Designing a nanobody against a SAM-dependent methyltransferase

The surface our nanobody covered was a patchwork of helix, strand and loop, where hydrophobic side chains lay among charged groups and exposed backbone. It belonged to a SAM-dependent methyltransferase from Candidatus Epulonipiscium sp. All structures and changes in binding here were computed, and none was checked by measurement.

Here is the target: MELSRRLQAIADEVSKGSAIADIGTDHGYVPIYLYKKNQITKGIAMDIGKGPIERAQNNIKAYGAADVIETRQSDGVSKLKVGEVDTLIIAGMGGLLICKILERRPDILLTIDRLILQPQRDEEILRHFLHASGFRIIKEQILKEEGHFYVIITAIPGKEQYKHNVEYLFGKLLIDEKNPILKEYISYKLEEYDKILHNLSNQKTPRAEERKIEVQQERGMYKEALQWFLLEYN

And here is the starting nanobody: DVQLQASGGGSVQAGGSLRLSCVASQNFDDDDAMGWYRQVPGSQRERVALIRNDVRAYAGSVEGRFTISRDNAKNSIYLQMNNLKPEDSAVYYCRALYTGEYWGQGTQVTVSS

Numbering runs sequentially along each chain, without an antibody scheme. At the start, the binder's CDR2 lay over the target's helical L110 and T111, all three CDRs reached the target's loop residue P157, and the binder's R47 and R95 formed salt bridges with the target's D113. A script chose the swaps, always applying them to the best design so far.

The first trial was N53R, in CDR2, where the asparagine had no lasting contact with the target. The swap left the binder's predicted hold tighter, and it was kept. The arginine rested against the target's L110, so its longer side chain probably reached a surface that asparagine could not.

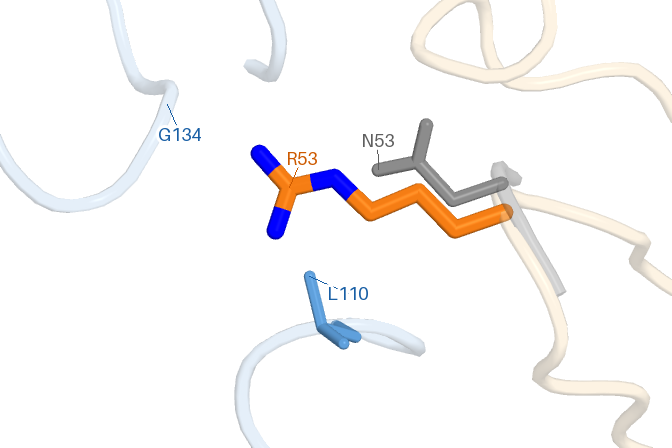
N53R near L110 and G134, with the old side chain gray, the new one orange and the target's residues blue. In every panel, a dashed line is a polar contact in that particular model; some don't hold up in repeat predictions, and the text doesn't count them.

Next came R53Q+R95N+G100R. R53 touched the target's L110, while in CDR3, R95 paired with the target's D113 and G100 grazed its R136. Versus the best design so far, this variant was predicted to be a far weaker binder, and it was dropped. It could not be placed reliably on the target. Losing either arginine's contact might explain that, as might crowding where the glycine had been.

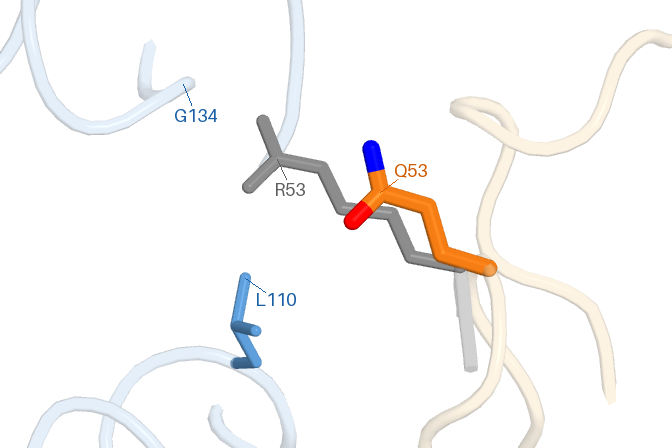
R53Q, overlaid on the earlier pose, with the target's L110 and G134.

The third trial was Y58L+R95L. Y58, in CDR2, only brushed the target's G83, and R95 had its salt bridge to D113. The variant was expected to bind far less avidly than the best design so far, and it was set aside. No trustworthy complex emerged. Leucine cannot pair with an aspartate's charge, a plausible cause, although the two swaps were not separated.

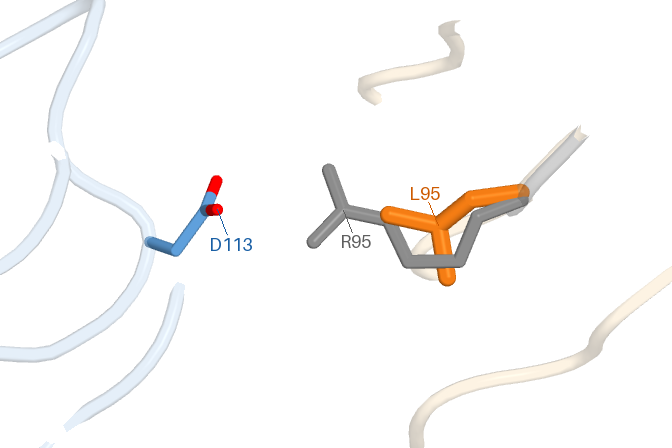
R95L, overlaid on the earlier pose, with the target's D113.

Y58Q+R95Y replaced the same two residues, facing the target's G83 and D113. Predicted binding went sharply downward, and neither swap was kept. Again the binder's placement was uncertain. Asparagine, leucine and tyrosine at binder position 95 all lacked a positive charge, which suggested that the salt bridge mattered, though each had arrived with other swaps.

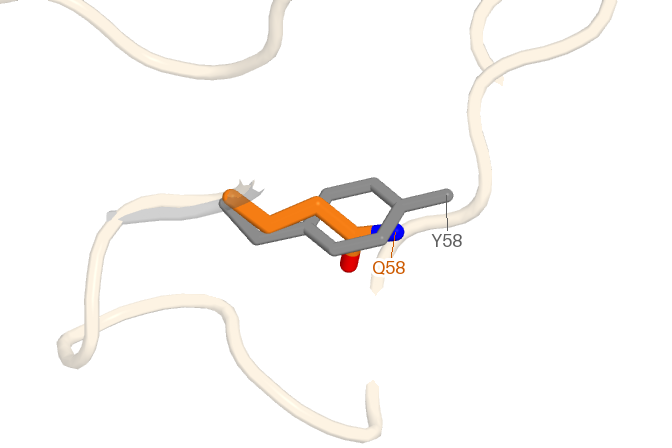
Y58Q, overlaid on the earlier pose, with no target residue near enough to draw.

The fifth trial, D31N+R52A+L97S, involved each CDR in turn. D31 lay against the target's K159, and L97 against its P157. R52 touched the target's L110 and P157 and hydrogen-bonded to the backbone of G134. In this binder, the swaps were predicted to reduce binding greatly, and they were discarded. There was no dependable structure to inspect, but shortening two side chains around P157 may have hollowed out the interface.

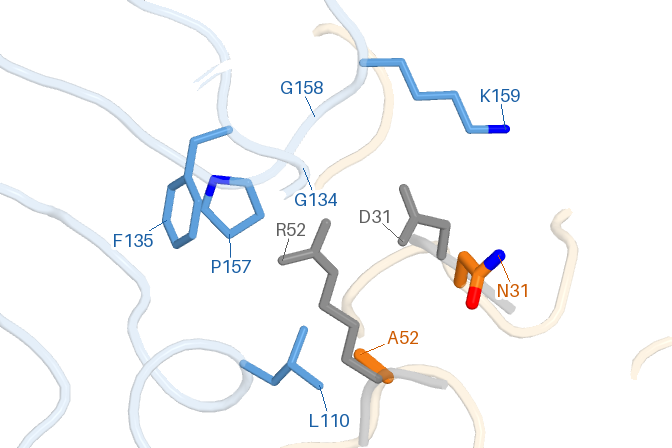
R52A and D31N, overlaid on the earlier pose, with target residues including L110, G134, P157 and K159.

Then came T99N, in CDR3, where threonine made a backbone hydrogen bond to the target's R136. This variant was predicted to bind better, and it became the best design so far. Asparagine made the same bond, so the contacts did not explain the gain.

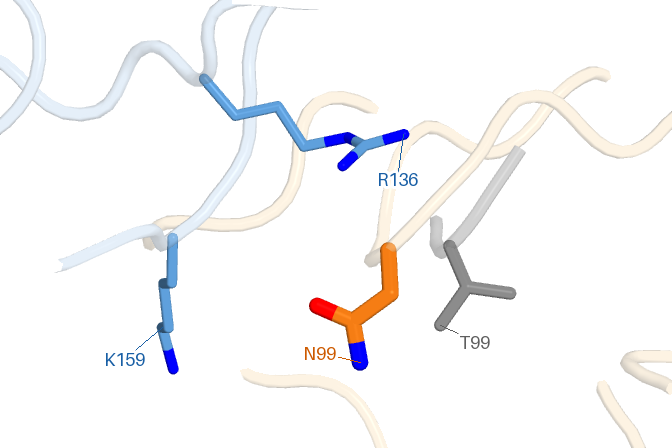
T99N with the target's R136 and K159.

The seventh trial was A33L+Y98F. A33, in CDR1, sat against the target's P157, and Y98, in CDR3, skimmed P157 and G158. The pair left the modelled hold far tighter, and both were carried forward. L33 now reached the target's D113 as well as P157, and F98 settled along P157, G158 and K159. Elsewhere, the binder's R47 gained a hydrogen bond to the target's G83 backbone, and its V55 and A57 met the target's D107 and V82, respectively. The binder's D29 lost its salt bridge to K159, Y37 its hydrogen bond to D113, and Q44 its contact with K16. A closer hydrophobic fit around the proline probably outweighed those losses, though neither swap could be credited alone.

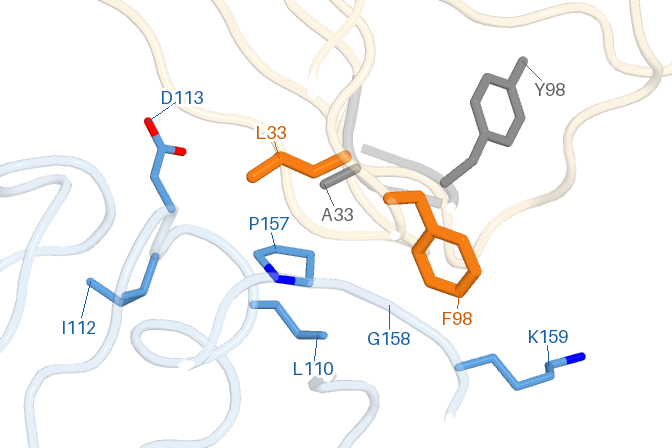
A33L+Y98F with target residues including D113, P157, G158 and K159.

V55A changed the CDR2 valine that leaned on the target's helix at D107 and L110. Against the best design so far, this was computed to be a much weaker binder, so valine stayed. The alanine touched the target's P106 and L110, and the whole binder shifted. Its D29 and D32 gained salt bridges to K159, but L33 came away from D113 and P157, and R47 lost its bond to G83. Valine's branched bulk seemed to seat the binder in a way the new charge pairs could not make up for.

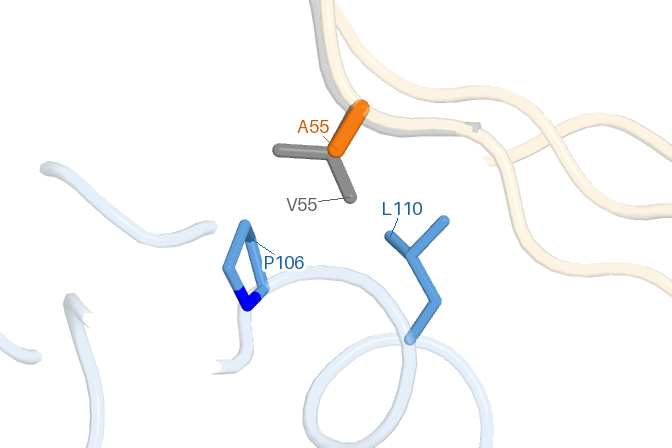
V55A with the target's P106 and L110, the old binder overlaid on the new pose.

The ninth trial was F28V+D32Y+R56T. F28 and D32, in CDR1, had no persistent target contact, and R56, in CDR2, only grazed the target's V82. The variant was predicted to bind more avidly than the best design so far, and it took over that place. V28 and Y32 stayed off the target, and T56 still just brushed V82, leaving no evident reason in the contacts.

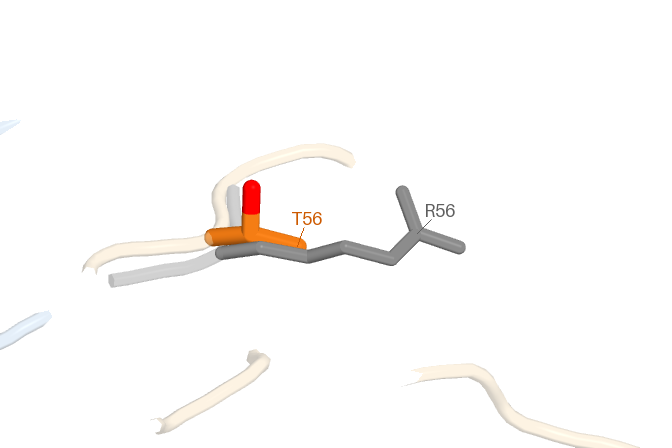
R56T, with no target residue near enough to draw.

L33T+R53T followed, replacing the leucine against the target's D113 and P157 and the arginine against its L110. The computed direction of binding was downward, and the pair was dropped. T33 made only glancing contacts with L110, D113 and P157, and T53 made none that lasted. The binder's R52 lost its bond to G134 and V55 left the helix, although framework residues Y37 and Q44 picked up contacts. Threonine was perhaps too short at one or both positions.

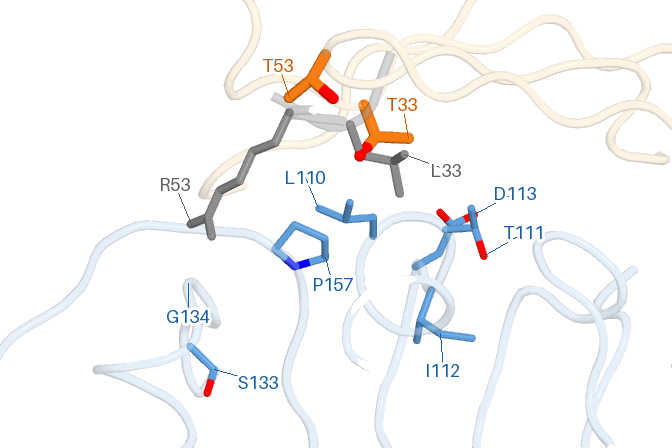
L33T+R53T with target residues including L110, D113, G134 and P157.

The eleventh trial was R52M alone. This arginine lay along the target's L110 and hydrogen-bonded to the G134 backbone. The swap was predicted to cut binding severely, and it was rejected. No convincing bound arrangement appeared. Methionine is long and flexible, but its side chain cannot donate a hydrogen bond, so length alone was apparently insufficient.

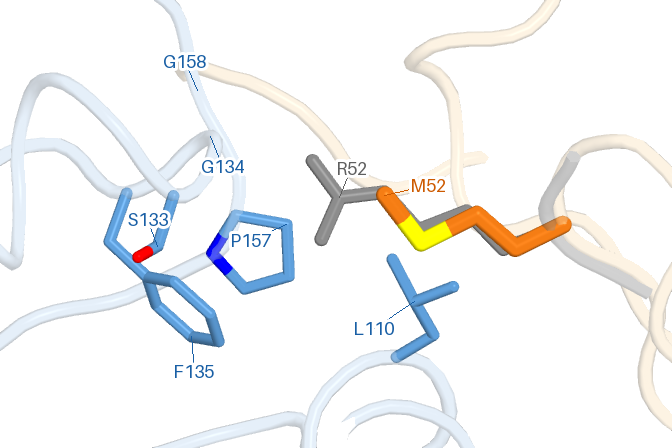
R52M, overlaid on the earlier pose, with target residues including L110, G134 and P157.

R52A+R53D exchanged both arginines that touched the target's L110, including the one bonded to G134. The variant was expected to bind far worse, and both arginines stayed. Its position on the target was unresolved. Alanine could not supply the bond, and aspartate would be a poor partner for leucine, so either might have contributed.

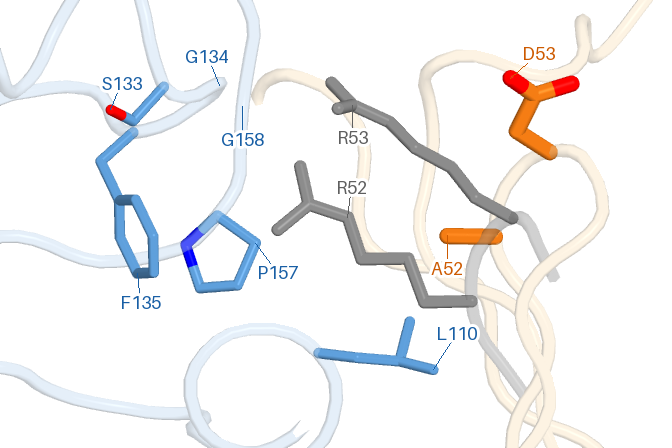
R52A+R53D with target residues including L110, G134 and P157.

R52S put a small polar residue in place of the arginine spanning the target's L110 and G134. It left the expected hold far looser than in the best design so far, and it was not kept. The complex was too uncertain to read contacts from. Serine can donate a hydrogen bond but is short. Together with methionine, it suggested that this position needed both reach and a donor, and possibly the positive charge.

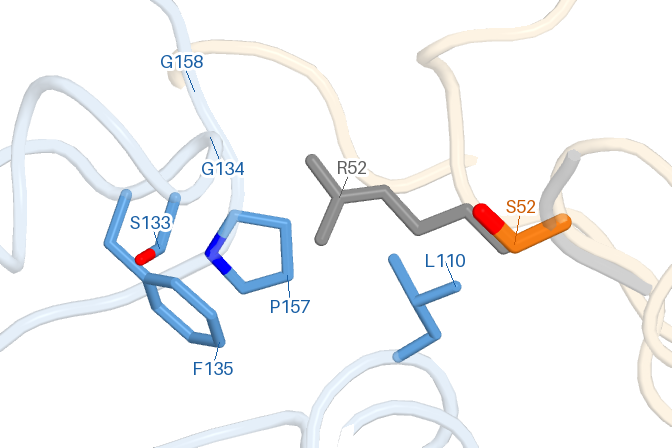
R52S, overlaid on the earlier pose, with target residues including L110, G134 and P157.

The fourteenth trial was L33W+N99S. L33 touched the target's D113 and P157. N99 by now rested against the target's R136 and G158, with hydrogen bonds involving backbone atoms to R136, P157 and K159. Versus the best design so far, the variant was predicted to be much the weaker binder, and it was dropped. It found no well-defined place on the target. Tryptophan may have been too bulky, or serine too small to preserve asparagine's contacts.

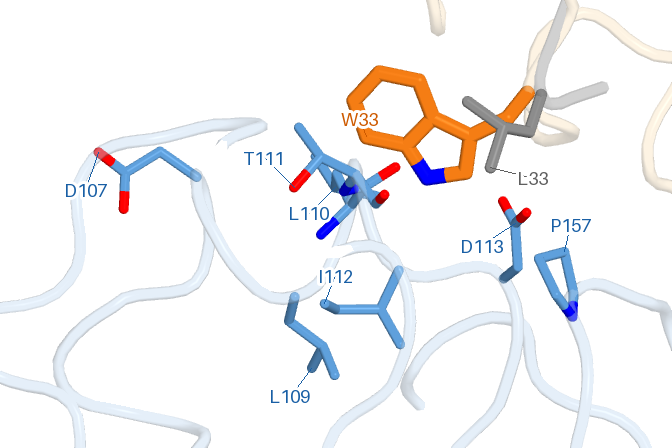
L33W, overlaid on the earlier pose, with target residues including L110, D113 and P157.

The best design overall was therefore the one from the ninth trial, carrying F28V+D32Y+A33L+N53R+R56T+Y98F+T99N. It was predicted to bind far better than the start, with a confidently modelled interface.

Here is its sequence: DVQLQASGGGSVQAGGSLRLSCVASQNVDDDYLMGWYRQVPGSQRERVALIRRDVTAYAGSVEGRFTISRDNAKNSIYLQMNNLKPEDSAVYYCRALFNGEYWGQGTQVTVSS

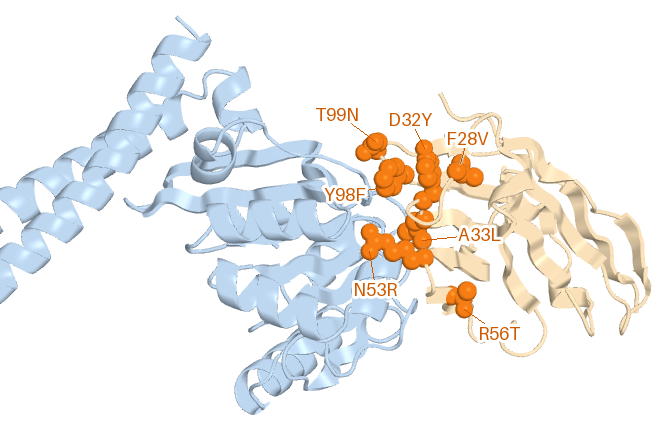
The final complex, with the target pale blue, the binder pale orange and the side chains changed from the start as orange spheres.

So what did this target want? Along its helix at D107 and L110, the predictions favored a binder with arginine at 52, reaching the G134 backbone, another arginine at 53 and valine at 55, each supported by single swaps. At the target's D113, they favored positive partners, although the binder's R95 was never changed alone and R47 was never changed at all. Around the target's P157, where a strand runs into a loop, they favored the binder's hydrophobic L33, L97 and F98 as a group, with asparagine at 99 beside the target's R136. They argued against replacing R52, shrinking V55 or removing the charge at 95, and more tentatively against a small polar or very bulky side chain at 33.